Designing a minibinder against archaeal 30S ribosomal protein S9

The target is 30S ribosomal protein S9 from Archaea: MATHTSGRRKTAKARATVKEDGEGTLRVNSRPLHTYRDMFESRVEEPLTIAGEEVFGDLEITVDTEGGGIQAQAEAARMAVARALVDHTGSDDLERDFREYDRNMMVEDPRRTETHKPSQSSKGARHKQQKSYR

The starting binder has 90 residues: PSPLKRKLVIKVAKFQIEKFKRRAKVAKERGDLEEGLYLARALKEILKEISKDFPEMWRKLNEKNEKMAKAKSVDEIISGMEQQLEYLSQ

Predicted complex (target, then binder):
């Protein structure tokens, strides 16, 4: 039984596949996650850490990324993984936690098509405004 | 930030700190200077990211952290981060 999801950031795309009966592993483009540098590993680990070992520990997750730069690929991969964990678990609490931690883990940045206006890039990856409460 | 977001950020930060502590121990045992420098840089970047969501922590870090800005070893950086995580957990 396998779960398939996608994620996007700027021109980067990612596809995640989750299989049961694994050993708590994640690979990106056939490389183990721990071999990645430049905050890539830490970014993709965020949904794994939030979901916890009781969720991730029996899974095998593979991610394929393409396009964009390395940081955009990390963001796309993170989104694909977060969506996959929510779909796999069916957990509304997990989805709430991901959105509260960083809305961009679950929702694509609507500025995907703007290539000449980087106005949100310094704040778009972590945005705390949430929500309708004032 | 909300209590839920604070809890989640602390959970992620503690995981990263423990991971890097283990890697720093291995790097020291092997004399791997290049890995030690990478780990120090990565930890500083993690602290910077946490600071964006917790400006009171960042201000306090800046007041105390003329020493942290000059910190070069992974042990010094980890000690400072653990101290700040205890502050955030109050």
């Amino acid at each position: 039984m396998a779960t398939h999801t996608s994620g996007r950031r700027k021109t980067a795309k990612a596809r995640a596949t989750v299989k049961e009966d694994g050993e708590g592993t994640l690979r990106v483009n056939s490389r183990p996650l721990h071999t990645y540098r430049d905050m890539f590993e830490s970014r993709v680990e965020e949904p794994l850490t939030i979901a916890g070992e009781e969720v991730f520990g029996d899974l095998e997750i593979t991610v394929d990324t393409e396009g964009g730069g390395i940081q955009a690929q990390a963001e796309a991969a993170r989104m694909a993984v977060a969506r996959a964990l929510v779909d796999h678990t069916g957990s509304d609490d997990l989805e709430r936690d991901f959105r509260e931690y960083d809305r961009n883990m679950m929702v694509e940045d609507p500025r995907r098509t703007e290539t000449h206006k980087p106005s949100q890039s310094s704040k778009g990856a972590r945005h705390k405004q949430q929500k309708s409460y004032r | 930030p909300s209590p839920l977001k604070r809890k989640l950020v602390i959970k992620v930060a503690k995981f990263q700190i423990e991971k890097f502590k283990r890697r720093a121990k291995v790097a020291k045992e092997r004399g791997d200077l290049e890995e030690g420098l990478y780990l120090a840089r990565a930890l500083k970047e993690i602290l910077k990211e946490i600071s964006k969501d917790f400006p009171e922590m960042w201000r306090k870090l800046n007041e105390k952290n003329e020493k942290m800005a000059k910190a070069k070893s992974v042990d010094e950086i980890i000690s400072g981060m653990e101290q700040q995580l205890e502050y955030l957990s109050q």

All structures and binding effects described here are predicted by computation, and none has been measured.

Step 1 makes the binder mutations L4R/K5A/S51T, and the modelled interaction gets stronger. In the binder's first helix, L4 lies against target R96 and E100. Arginine keeps both contacts and adds a salt bridge to target D97, which may outweigh the cost of approaching the positive R96. A5 gives up the lysine's hydrogen bond to the backbone of target Y101, while position 51, in the second helix, has no lasting contact before or after. The binder also shifts on the target, so no single mutation can take the credit. This design becomes the incumbent, the best so far and the base for further mutations.

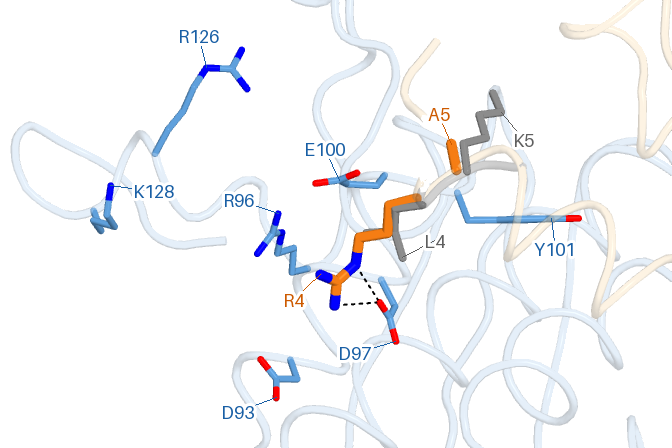
L4R and K5A near target D93, R96, D97, E100 and Y101, with old side chains in gray, new ones in orange and target residues in blue. In every panel, a dashed line is a polar contact in that particular model; a bond that most other predictions lack is treated as absent in the text.

Step 2 tries S2L/F15Y, which leaves the modelled interaction about as strong as the incumbent's. Leucine at loop position 2 loses the serine's hydrogen bond to target E100. In the first helix, Y15 still rests on target E45 and T49 and adds a hydrogen bond to that glutamate. The loss and gain may cancel, or both may matter little. Neither mutation is kept.

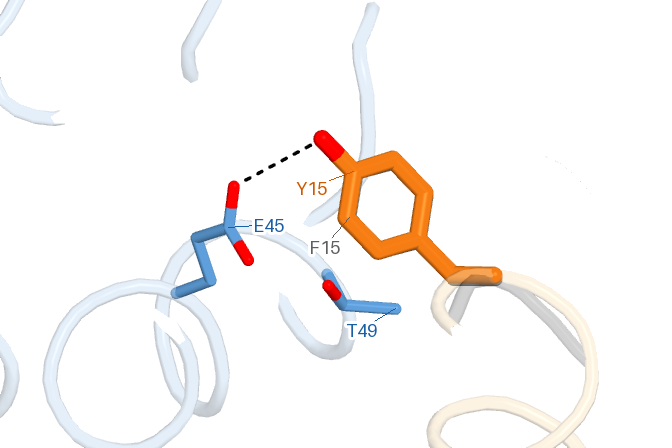
F15Y beside target E45 and T49.

With A5S/K11N/F20L in step 3, the modelled interaction again holds level. All three sites are in the first helix. S5 settles against target E100 and forms a hydrogen bond with it, backbone to backbone. The shorter N11 only grazes target T49, where lysine had packed, and L20 loses the phenylalanine's contact with target D38. The incumbent stays.

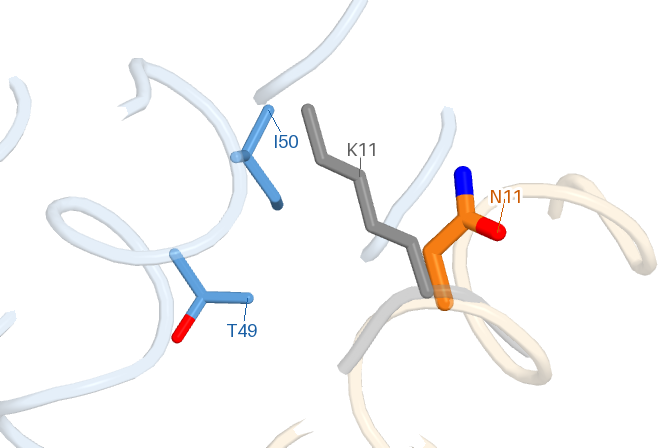
K11N with target T49 and I50.

Step 4, R4L/A42S, makes no appreciable difference to the modelled interaction. Restoring leucine at position 4 removes the salt bridge to target D97 but preserves contact with target R96 and E100. In the second helix, the new serine forms a hydrogen bond to target D38, which alanine could only lean on. Either that bond compensates or the salt bridge is worth little overall. The pair is set aside.

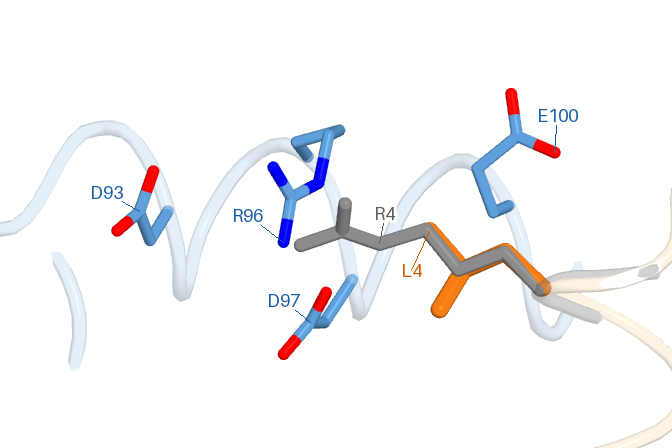
R4L among target D93, R96, D97 and E100.

Step 5 introduces L8I/K52N, and the modelled interaction is essentially unchanged. Isoleucine at position 8 of the first helix meets the same target residues as leucine, I50, D97 and Y101, as is reasonable for a hydrophobic side chain of equal size. Asparagine at loop position 52 removes a positive charge from near target R43 but finds no partner of its own. The incumbent is retained.

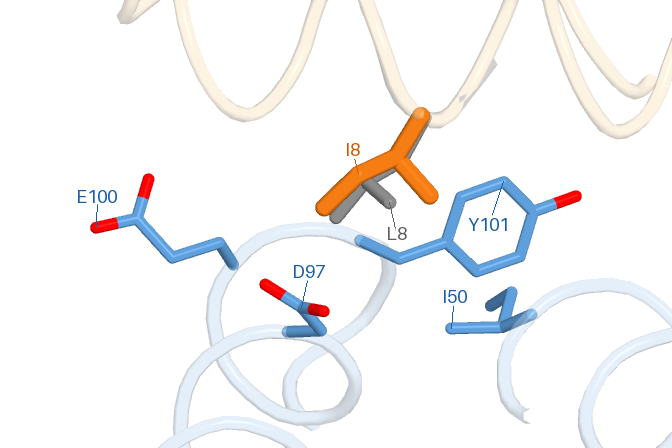
L8I with target I50, D97, E100 and Y101.

In step 6 the mutations are A42S/E49V, and the modelled interaction becomes much stronger. Binder E49, in the second helix, lies against target M39 and R43 and forms a salt bridge with the arginine. Valine keeps both packing contacts without the charge. A plausible reading is that methionine and the aliphatic stem of arginine prefer a nonpolar neighbour, since burying glutamate strips away water at a cost that a salt bridge may not repay.

Binder S42 only brushes target D38, and elsewhere binder Q16 regains a hydrogen bond to target S42 that was lost in step 1. Because A42S brought no gain alongside R4L, E49V is the likelier cause, though it is not tested alone. Both mutations pass into the new incumbent.

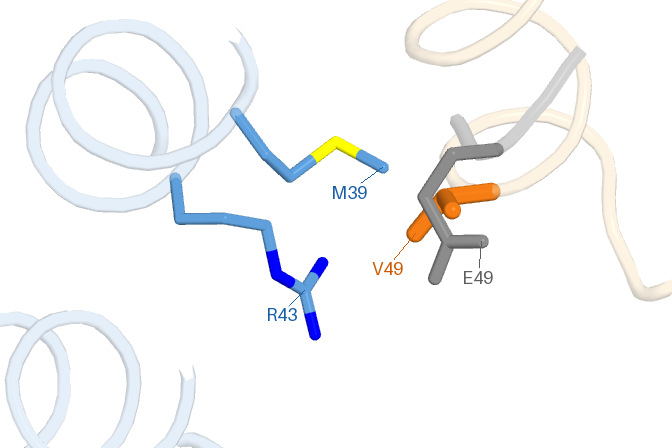
E49V beside target M39 and R43.

Step 7 applies R4E/Q16M to this incumbent, with little effect on the strength of the modelled interaction. E4 loses the salt bridge to target D97 and retains only a faint contact with target E100, as might be expected of an acid facing acids. In the first helix, M16 gives up the glutamine's hydrogen bonds to target S42 and E45 but still packs against that serine. New contacts from binder F20, R23 and I46 to target D38 may offset the losses. Neither mutation is adopted.

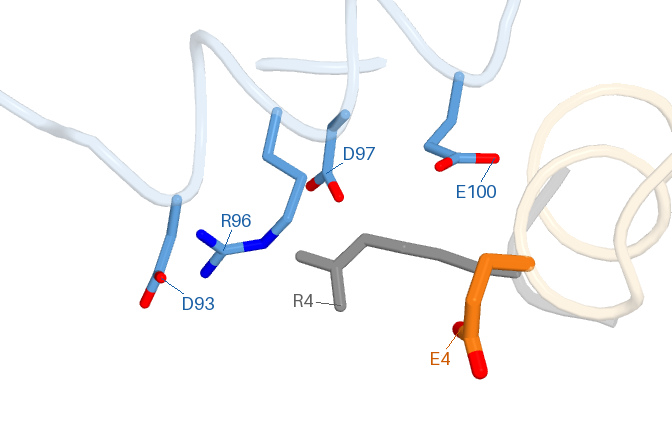
R4E with target D93, R96, D97 and E100.

After V9L/K52E in step 8, the modelled interaction is neither clearly stronger nor weaker. Leucine at position 9 of the first helix rests on target Y101 just as valine does. K52 forms a salt bridge with target D102 in the current incumbent, and reversing its charge removes that link, apparently at little cost. The incumbent stands.

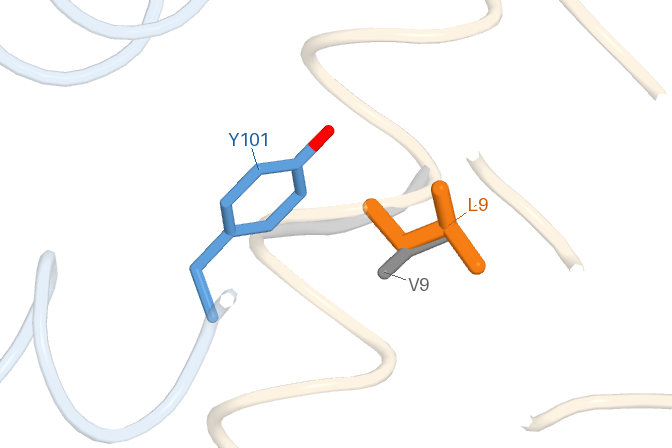
V9L next to target Y101.

Step 9 tests R23G/I46Y, and the modelled interaction stays much the same. Glycine removes the first helix's salt bridge from position 23 to target E41. In the second helix, tyrosine keeps the isoleucine's contacts with target M39 and S42, extends to target R43 and E46, and donates a hydrogen bond to the latter. However, binder V49 loses touch with target R43, so the larger side chain may be trading one contact for another. The pair is not carried forward.

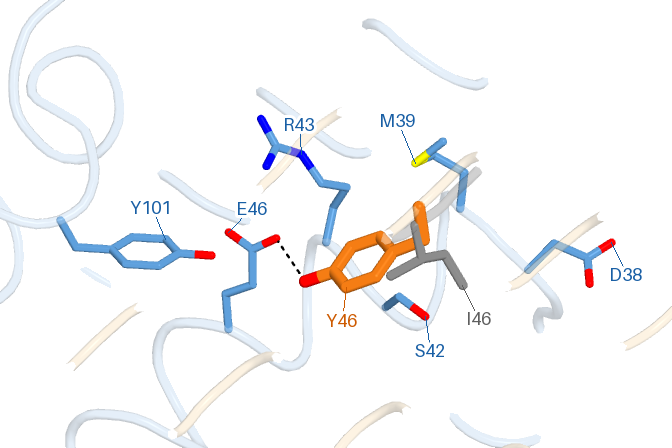
I46Y among target M39, S42, R43 and E46.

Step 10 brings R4I/V49A, and the modelled interaction gets weaker. I4 touches target R96 and E100 without a salt bridge, much as leucine did without harm in step 4. A49 loses target R43 and scarcely reaches target M39. The comparison points to position 49, where removing the charge may not suffice unless the side chain is also large enough to pack, although a cost from I4 cannot be excluded. The incumbent keeps R4 and V49.

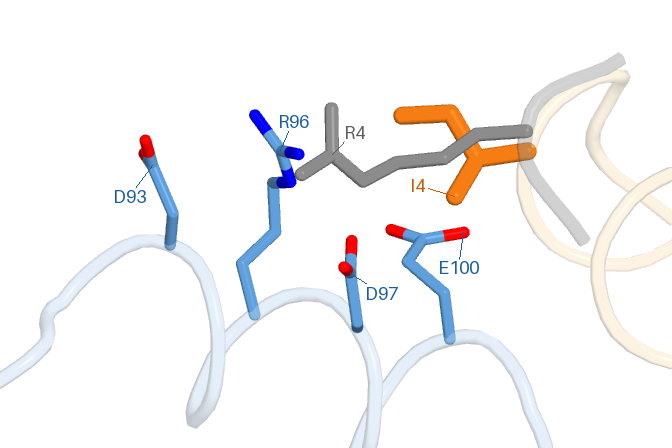
R4I near target D93, R96, D97 and E100.

For R4K/Y38F/E45D in step 11, the modelled interaction is on a par with the incumbent's. Lysine preserves the positive charge and the salt bridge to target D97. In the second helix, F38 lacks the hydroxyl that bonded to target D38 and just skims target R37, while binder position 45 remains at the fringe of target M39 with either acid. These conservative changes seem tolerated, but none is kept.

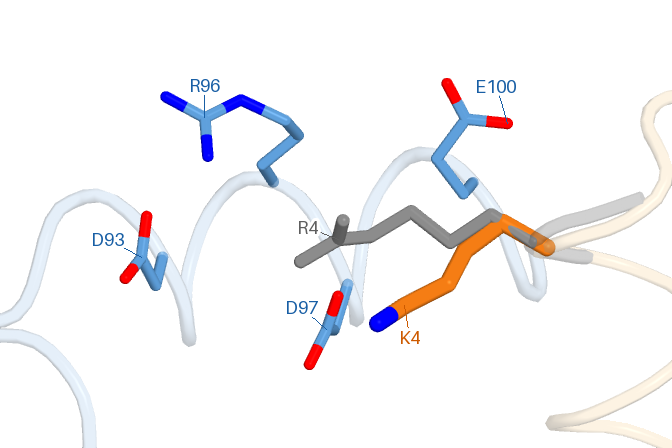
R4K alongside target D93, R96, D97 and E100.

Step 12, R4W/Y38F, weakens the modelled interaction. Tryptophan lies against target D97 and E100 and replaces the salt bridge to the aspartate with a hydrogen bond. F38 again loses its bond to target D38, this time resting on target R37. Since Y38F was tolerated in step 11, suspicion falls on the bulky indole, which may disturb nearby packing: binder L8 no longer meets target I50. The incumbent remains in place.

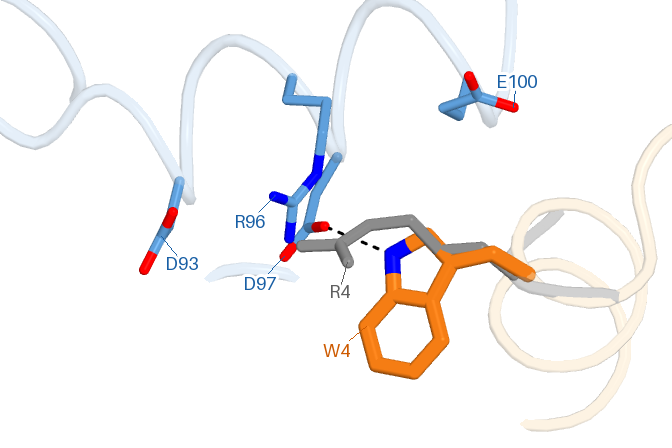
R4W with target D93, R96, D97 and E100.

Step 13 makes Q16I/E35M, and the strength of the modelled interaction hardly moves. Isoleucine cannot form the glutamine's hydrogen bonds and has only slight contact with target S42. In the second helix, M35 loses the salt bridge to target R37. As in step 7, binder F20, R23 and I46 pick up target D38, which may make up the difference. Both mutations are left behind.

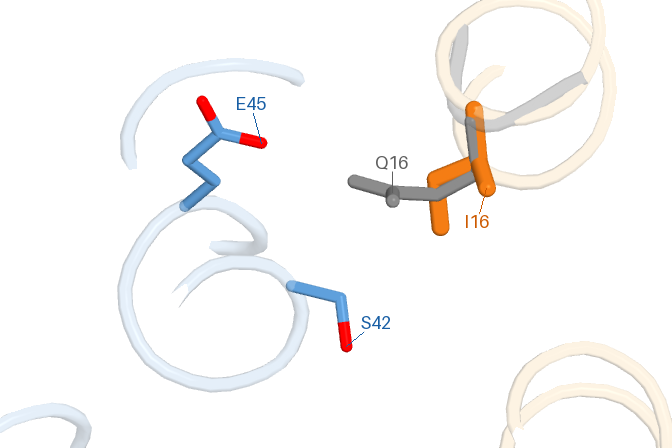
Q16I beside target S42 and E45.

With F15Y/F20Y/I50F, step 14 yields a modelled interaction of similar strength. Y15 covers target E45 and T49 as phenylalanine does, and Y20 sits at the edge of target D38 and S42. In the second helix, F50 packs against target S42 and E46, where isoleucine made only glancing contacts, but binder V49 loses target R43. As in step 9, a larger ring here seems to redistribute the packing without a net gain. The incumbent is unchanged.

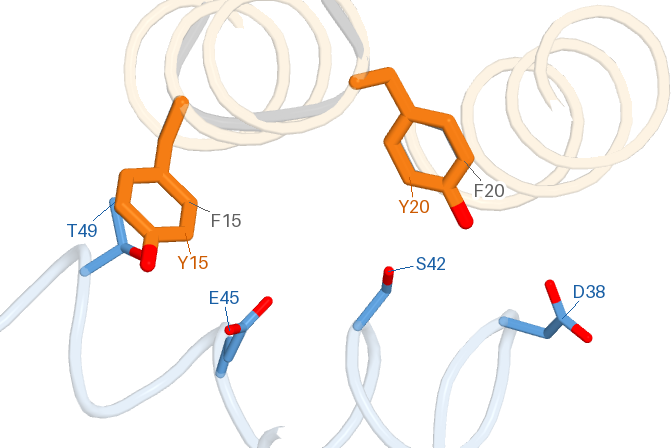
F15Y and F20Y with target D38, S42, E45 and T49.

Step 15 tries L8K/K19N, and the modelled interaction remains comparable. K8 loses target Y101 but still lies along target I50 and D97 and adds a salt bridge to the aspartate, so its long hydrocarbon stem may partly stand in for leucine. Further along the first helix, N19 abandons the lysine's salt bridges to target E41 and E45, and binder Q16 loses its hydrogen bonds too. The contacts do not fully explain why this costs so little. Neither mutation is retained.

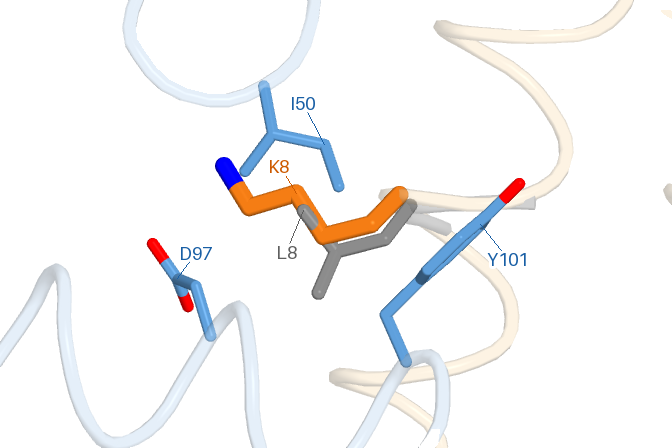
L8K near target I50, D97 and Y101.

In step 16, R4H/V12L/R23K leaves the modelled interaction roughly where it was. Histidine holds target D97 through a hydrogen bond in place of the salt bridge, and K23 pairs with target D38 instead of target E41. In the first helix, L12 adds target E46 to the valine's contacts with target T49, I50 and Y101. Binder L8 meanwhile loses the latter two, suggesting that positions 8 and 12 share limited room. The incumbent carries on.

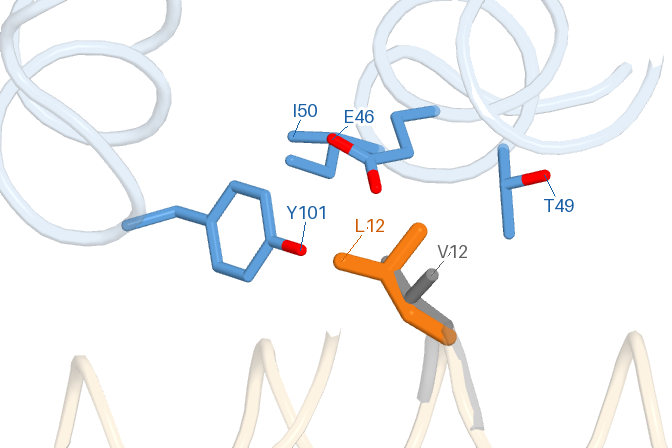
V12L among target E46, T49, I50 and Y101.

Step 17 introduces R4E/Q16S, and the modelled interaction gets much weaker. Neither new side chain keeps a stable hold on the target. Between them, binder V12 loses target T49 and binder F15 loses target E45. Step 7 placed the same R4E on the same incumbent without harm, so the difference lies in serine versus methionine at position 16. Serine is probably too short to reach target S42, and with position 4 also detached, the first helix may loosen. Whether Q16S would cost as much alone is unknown. The pair is discarded.

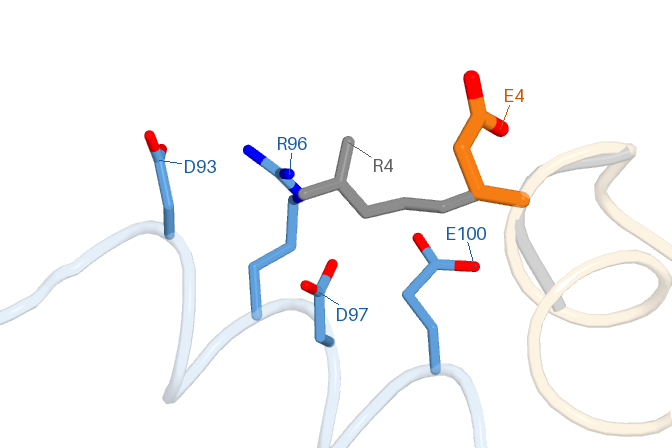
R4E shown with target D93, R96, D97 and E100.

The best design overall is the incumbent from step 6, which carries L4R/K5A/A42S/E49V/S51T. Its modelled interaction is much stronger than that of the starting binder, and its interface is predicted with confidence.

Its sequence is: PSPRARKLVIKVAKFQIEKFKRRAKVAKERGDLEEGLYLARSLKEILKVITKDFPEMWRKLNEKNEKMAKAKSVDEIISGMEQQLEYLSQ

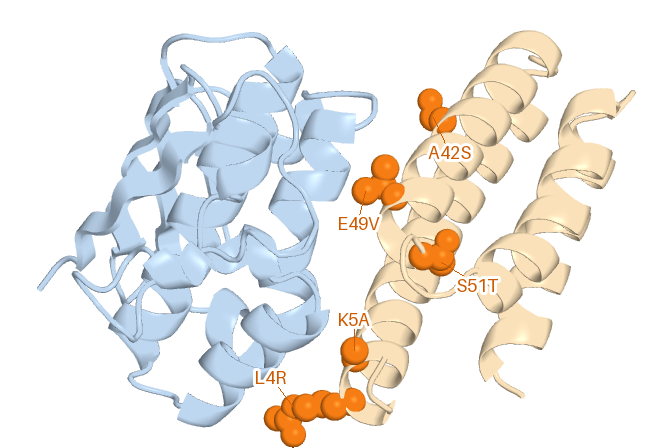
The whole final complex, with the target in pale blue, the binder in pale orange and the side chains that differ from the start as orange spheres.

Against this target, the predictions favor hydrophobic packing from two helices, bordered by polar contacts. On the binder's first helix, L8, V9, V12 and F15 cover the patch around target T49, I50 and Y101, and similar side chains appear to serve about equally well. On the second, I46 and V49 cover target M39, S42 and R43. Position 49 appears to want a nonpolar side chain with some bulk, as the valine design outperforms those with glutamate or alanine, though each also differs elsewhere. Designs with aromatic rings at binder positions 46 or 50 bring no predicted gain.

At binder position 16, the predictions favor a side chain that reaches target S42, whether glutamine with its hydrogen bonds or a nonpolar substitute such as methionine. At position 4, arginine or lysine pairs with target D97, although several other residues are tolerated. The salt bridges from binder K19, R23, E35 and K52 complement the target's charges, but each can be lost in some combination without a clear predicted penalty. The combinations to avoid are alanine at 49 with isoleucine at 4, tryptophan at 4 with phenylalanine at 38, and above all a short serine at 16 together with an acid at 4.